Changing a nanobody against an Austropuccinia psidii protein

The target is a retrotransposon gag domain-containing protein from the rust fungus Austropuccinia psidii MF-1, or possibly one domain of it. Its sequence is: MDIQNESLSSEKEALKQLPEPSSWPKFSRTGEYDHMELIDYIYGLFIYVPSISDYWITARLNKAFKGHASIWYTKMKQIHGRRNWPWWKSEIIKEDSKGTWI

The starting binder is a nanobody: QVQLVESGGRLVQTGGSLRLSCAASGDTFGIEFMGWFRQAPGKEREFVAAIDWSRGKTYYADSVAGRFTISRDNAKNTVALQMNSLKPEDTAIYYCAALEGDENTPVKVYWGQGTQVTVSS

Co-folded model of the target and the binder:
């Protein structure tokens, strides 16, 4: 498992190759950028840099929301605390199915 | 633990075709994506192709788009890479990868052992 043993060093170099979190596309539900495109984008970060940690992505996940979706995200983080990406993916899908984003 | 086993790597001529296969076994419940990376001598491992396990959406590196096709068989937890119009630049060890996680387990990438593909001029 040589890749796992090297993850800290390669993660630092890999982080330089990711788009800055401030430049991530922002989901708000009211545009053409839908919730599945948001999910695809985040998985794309994991695929682009496989050594990146779930925590690094989810700690910056607020950068992927704007508008009413950002309000929802902030509330969910306040209620539930730190959660991993699969948890957030599941909650994003649930919230879209309710139609409450708008 | 997920275990990944690749097969199908061999020597082929420029312009030829080759099909790689990867079978996932063990704890496969949380597979989100499966895909392929490759590593040429003296270079870093690079992304080749991936497929979203539930939706079947596919992703390709620019260098292989239009020549390679990734496909899945969810019933067998198997992913395949059809490689057409092969070039010497495609020479590498090809690694199967699975991106796995669930609400209680952070996303993590699992790797196969690799299979050698060599494209002669």

Residues are numbered sequentially along each chain. The site is mostly helical, with a hydrophobic patch of target Y43, F46, I47 and P50, the acids D40 and D54, and a stretch from N84 to S90. The binder's CDR1 loop sits against target Y43, CDR2 faces D40, and CDR3 reaches F46, D54 and N84. Every structure and outcome here comes from prediction rather than measurement. Each step changes the best design so far, called the parent, and is compared with it.

Step 1 makes P106T in CDR3 and scores far below the parent. The proline rests against target D54 and N84, whereas the threonine variant cannot be placed reliably. Proline restricts the backbone, so the loop may depend on it for its shape.

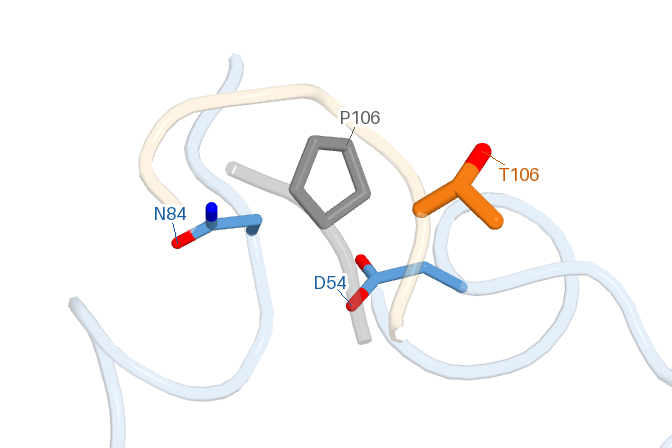
P106T beside target D54 and N84, with the old side chain gray, the new one orange and target residues blue. Here and below, any dashes link polar atoms that lie close in one sampled model; the text counts only contacts that most of the models share.

Step 2 tries P106E, which ranks far lower, with no dependable binding arrangement. Besides freeing the backbone, glutamate would bring a negative charge toward target D54. Neutral threonine also fares badly, so losing proline is the simpler explanation.

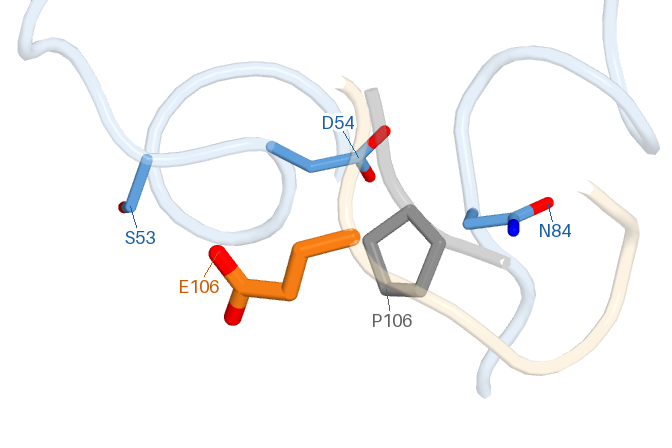
P106E with target S53, D54 and N84.

Step 3 pairs P106L/V107N in CDR3, giving a much poorer predicted binder. The parent's V107 nestles against target F46, D54, W85 and P86, and its backbone hydrogen-bonds to D54. Polar asparagine seems ill suited to this largely nonpolar spot, but the variant's placement is uncertain, and removing proline could be enough.

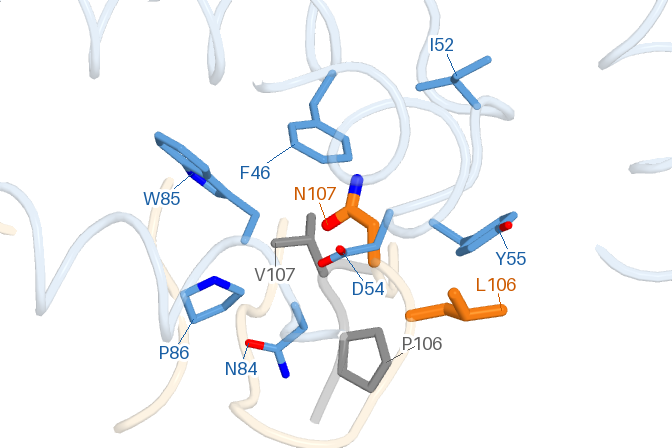
P106L/V107N overlaid on the parent's pose, near target F46, D54, N84, W85 and P86.

In step 4, E32Q/E103L greatly underperforms in silico. Binder E32, in CDR1, lies against target Y43, hydrogen-bonds to it and forms a salt bridge with K89. In CDR3, E103 touches target W87 and hydrogen-bonds to S90 and, through its backbone, N84. The changes remove both charges, but without a credible complex neither can be singled out.

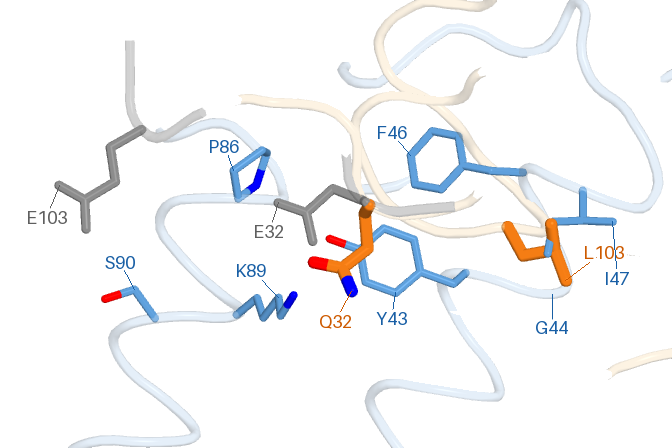
E32Q/E103L superimposed on the parent's pose, with target Y43, P86, K89 and S90.

Step 5, F33L/D102S, scores below the parent. Leucine in CDR1 meets target Y43 and I47 as phenylalanine does, and serine in CDR3 keeps the backbone hydrogen bond to N84. The binder shifts, and its Y59 gains packing against target D40. Leucine may fill the patch differently, although the contacts offer no clear cause.

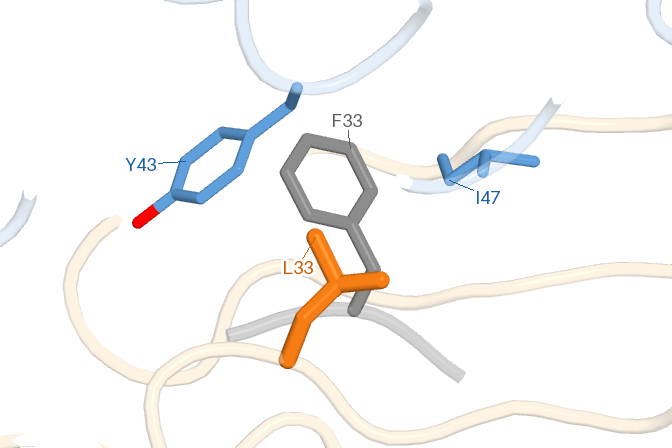
F33L against target Y43 and I47.

With F33I/Y59E, step 6 is far less likely to bind, by the model, and its position on the target is unresolved. In the parent, F33 covers target Y43 and I47, while Y59 in CDR2 hydrogen-bonds to D40. Glutamate would set one acid against another there, a plausible penalty that this pair does not isolate.

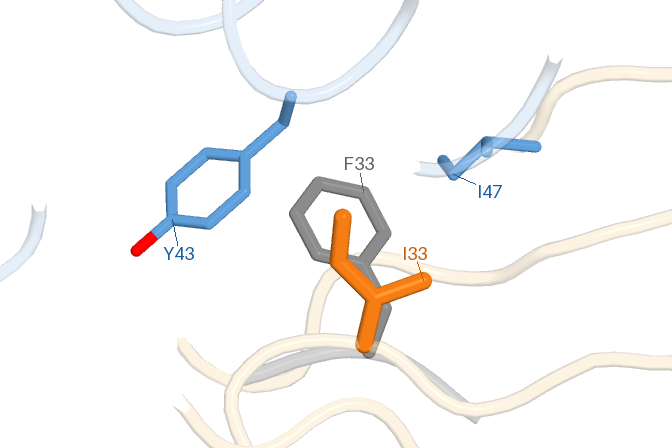
F33I laid onto the parent's pose beside target Y43 and I47.

Step 7 makes V107G alone and ranks far lower, yielding no trustworthy complex. Glycine has no side chain to replace valine against target F46, D54, W85 and P86, and it makes the backbone more flexible. Position 107 therefore seems to matter even with the neighboring proline intact.

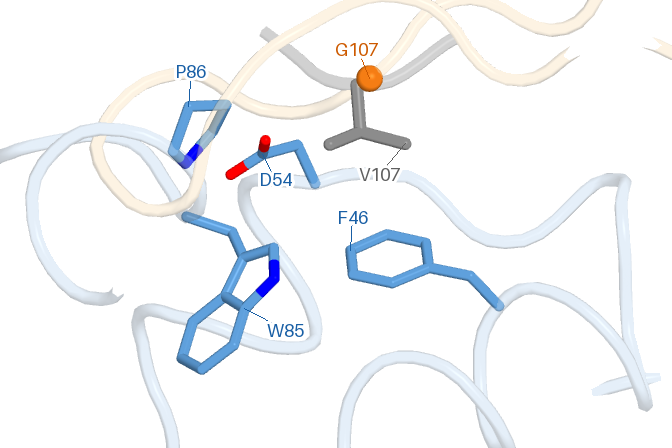
V107G overlaid on the parent's pose among target F46, D54, W85 and P86.

D102E, in step 8, scores far below the parent. Aspartate hydrogen-bonds to target N84 through its backbone, which glutamate could in principle do too, yet the variant has no reliable placement. The contacts do not explain this, and it shows that preserving charge does not guarantee a harmless change.

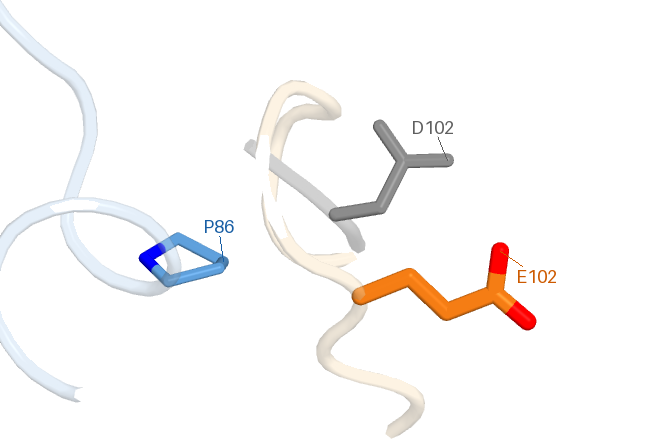
D102E near target P86.

Step 9 combines R55N/P106K and is a much poorer predicted binder, with no convincing fit. R55 in CDR2 leans on target M36 and forms a salt bridge with D40, which short, neutral asparagine cannot reproduce. The proline against target D54 and N84 goes too, so the cost of losing arginine remains unknown.

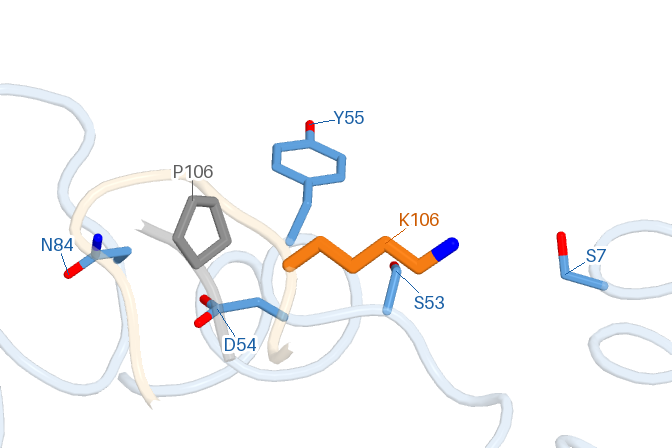
P106K superimposed on the parent's pose, with target S53, D54, Y55 and N84.

Step 10 brings E103S/N104Y into CDR3 and ranks about level with the parent, which is retained. Serine keeps the backbone hydrogen bond to target N84 and the contact with W87, but loses the bond to S90. Tyrosine, like asparagine, only grazes N84. These positions appear to have some latitude, and the S90 bond may be dispensable.

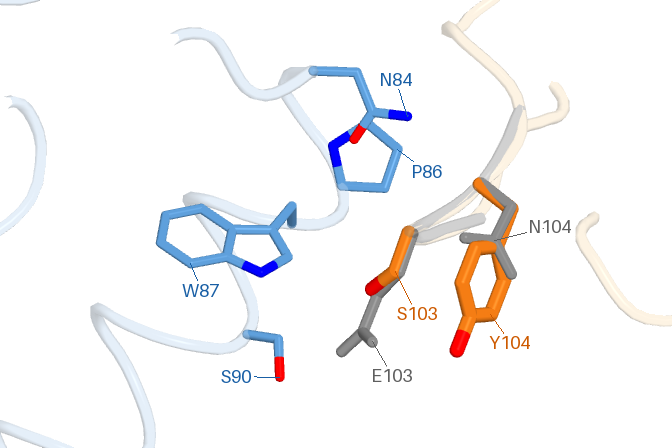
E103S/N104Y with target N84, P86, W87 and S90.

In step 11, D52E/V107F underperforms heavily in silico, leaving the binding geometry in doubt. Binder D52 in CDR2 already lies close to the like charge of target D40, and glutamate lengthens that acid. Phenylalanine may be too bulky for valine's place by target F46, W85 and P86. Either change could be responsible.

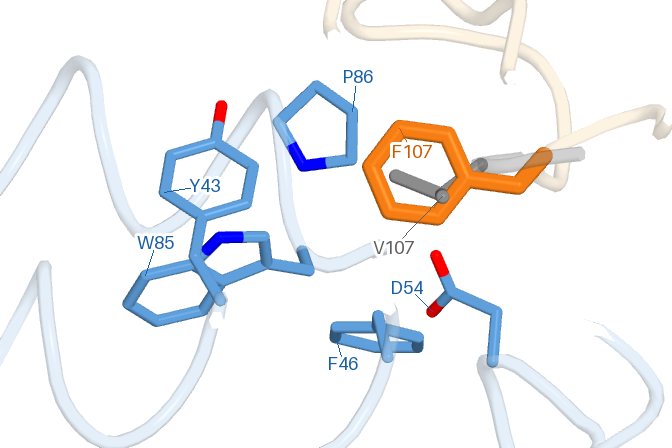
V107F among target Y43, F46, D54, W85 and P86.

Step 12 tests E32Q/K57N and scores below the parent. Glutamine keeps its contacts with target Y43, but the salt bridge to K89 becomes a hydrogen bond. In CDR2, asparagine likewise trades lysine's salt bridge to target D40 for a hydrogen bond. Reduced charge attraction, with no new packing in return, may explain the drop.

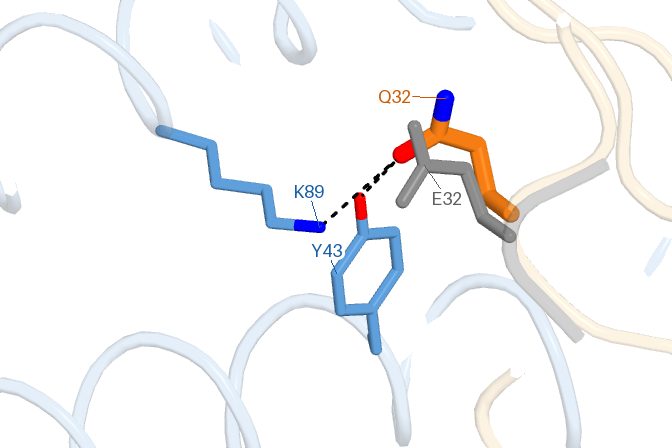
E32Q beside target Y43 and K89.

Step 13 makes D102T/K108T in CDR3 and outperforms the parent in silico, so both changes are carried forward. T102 preserves the backbone hydrogen bond to target N84, neither residue at 108 makes steady contact, and binder L99 loses its packing on target Y43. These contacts do not account for the gain. An effect on loop shape is possible, from either threonine or both.

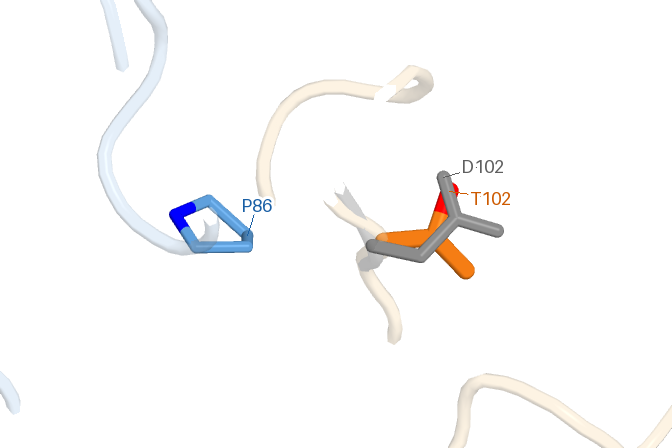
D102T near target P86.

On this new parent, step 14 tries K57I/P106V and ranks far lower, with no well-supported placement. Isoleucine cannot replace the salt bridge that K57 makes while lying against target D40, and valine removes the proline resting on D54. The result matches the other replacements of P106, though both changes may contribute.

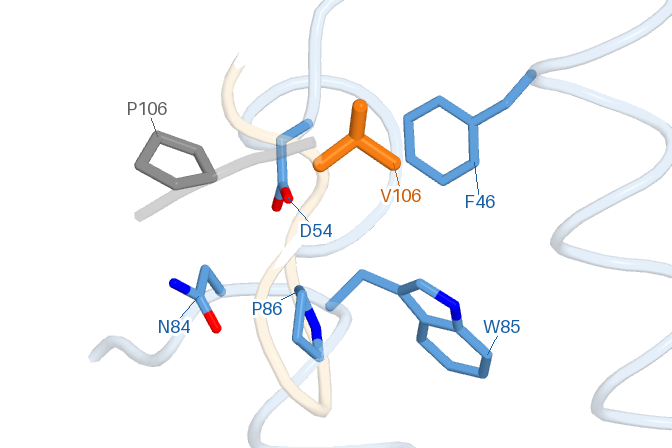
P106V laid onto the parent's pose near target F46, D54, N84, W85 and P86.

Step 15, V109W in CDR3, gives a better predicted binder and becomes the parent. Valine reaches only target P50, whereas tryptophan spans F46, I47 and P50 and hydrogen-bonds to the F46 backbone. A broad ring with an NH donor probably suits this hydrophobic surface and its available carbonyl. Elsewhere, binder Y59 exchanges its hydrogen bond to target D40 for packing on I47, and binder L99 regains target Y43. The gain comes despite binder E32 losing its salt bridge to K89 and binder A50 its contact with I47.

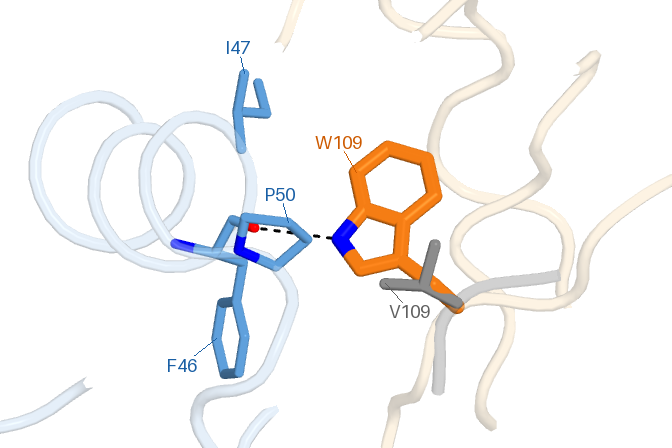
V109W against target F46, I47 and P50.

With T102K/N104T, step 16 is less likely to bind, by the model. Lysine keeps the backbone hydrogen bond to target N84, position 104 still only brushes that residue, and binder E32 even recovers its salt bridge to target K89. The contacts leave the decline unexplained.

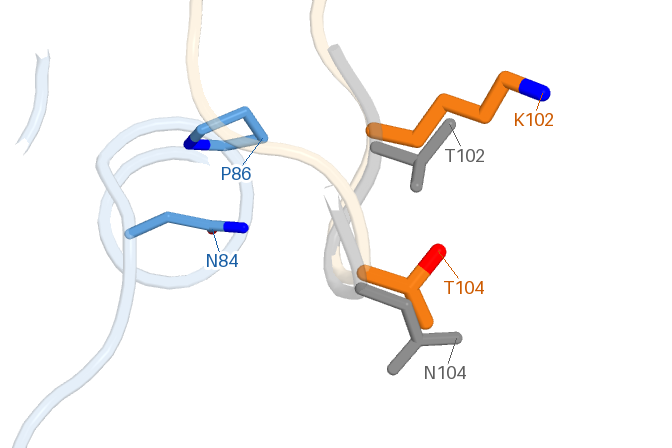
T102K/N104T beside target N84 and P86.

Step 17 introduces V107K and scores far below the parent. Lysine still touches target F46 and D54, adds S53 and hydrogen-bonds to the backbones of P50 and I52, but gives up W85, P86 and valine's backbone bond to D54. Binder K57 and Y59 gain contacts with target D40, while binder P106 leaves D54 and W109 loses its bond to F46. The new polar contacts apparently cannot make up for unsettling CDR3.

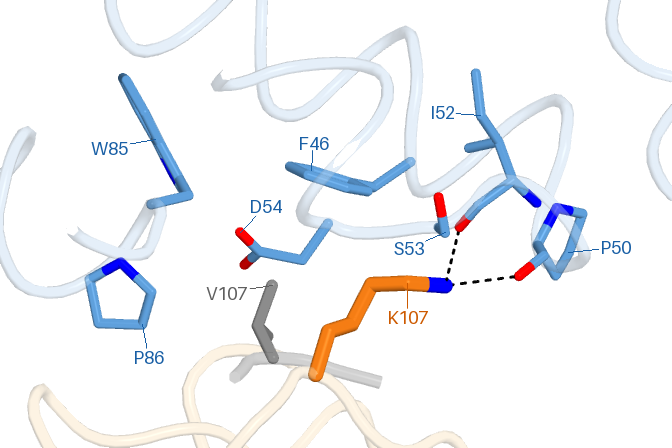
V107K among target F46, P50, I52, S53, D54, W85 and P86.

Step 18 makes E32H/F33I in CDR1 and ranks higher, so both changes are kept. Histidine retains glutamate's hydrogen bond and packing with target Y43 and adds P86, while isoleucine maintains contact with Y43 and I47. Binder A50 returns to target I47, Y59 hydrogen-bonds to the D40 backbone, and K57 packs against D40 without its salt bridge. Binder V107 loses target W85. Better packing may underlie the gain, but the credit belongs to the pair. Isoleucine's acceptance here points toward Y59E as the trouble in step 6, although the parents differ.

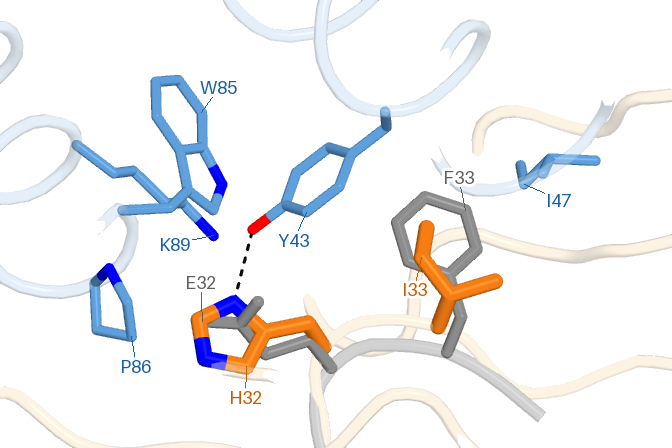
E32H/F33I with target Y43, I47, W85, P86 and K89.

The best design carries E32H/F33I/D102T/K108T/V109W. It ranks far higher than the start, and its interface is predicted with confidence. Its sequence is: QVQLVESGGRLVQTGGSLRLSCAASGDTFGIHIMGWFRQAPGKEREFVAAIDWSRGKTYYADSVAGRFTISRDNAKNTVALQMNSLKPEDTAIYYCAALEGTENTPVTWYWGQGTQVTVSS

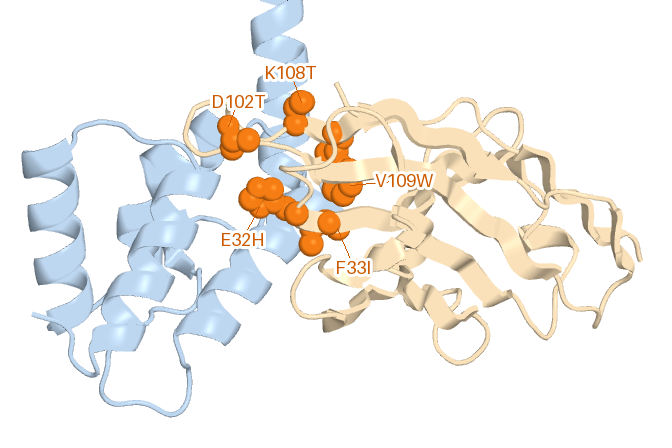
The whole final complex, with the target pale blue, the binder pale orange and side chains that differ from the start as orange spheres.

Against this target, the predictions favor broad coverage of the hydrophobic patch. Tryptophan at binder 109, lying across target F46, I47 and P50, is the only gain traced to a single change. Binder H32 and I33 together supply a hydrogen-bonding ring and a branched hydrophobe around target Y43. Binder L99 and the framework aromatics F37, F47 and W111 complete the cover.

In CDR3, the predictions favor proline at 106 and compact, nonpolar valine at 107, against target D54 and its neighbors. Positions 102 and 103 hold target N84 through their backbones, and threonines at 102 and 108 are favored as a pair. In CDR2, the preferred design keeps R55, K57 and Y59, presenting positive charge and hydrogen-bond donors to target D40, though none is changed in isolation.

The changes to avoid, by the model, are replacing P106, putting glycine or lysine at 107, and placing glutamate at 102. Asparagine or phenylalanine at 107 and glutamates facing target D40 are also suspect, on the weaker evidence of paired changes. Individual salt bridges seem negotiable when packing improves and CDR3 stays seated.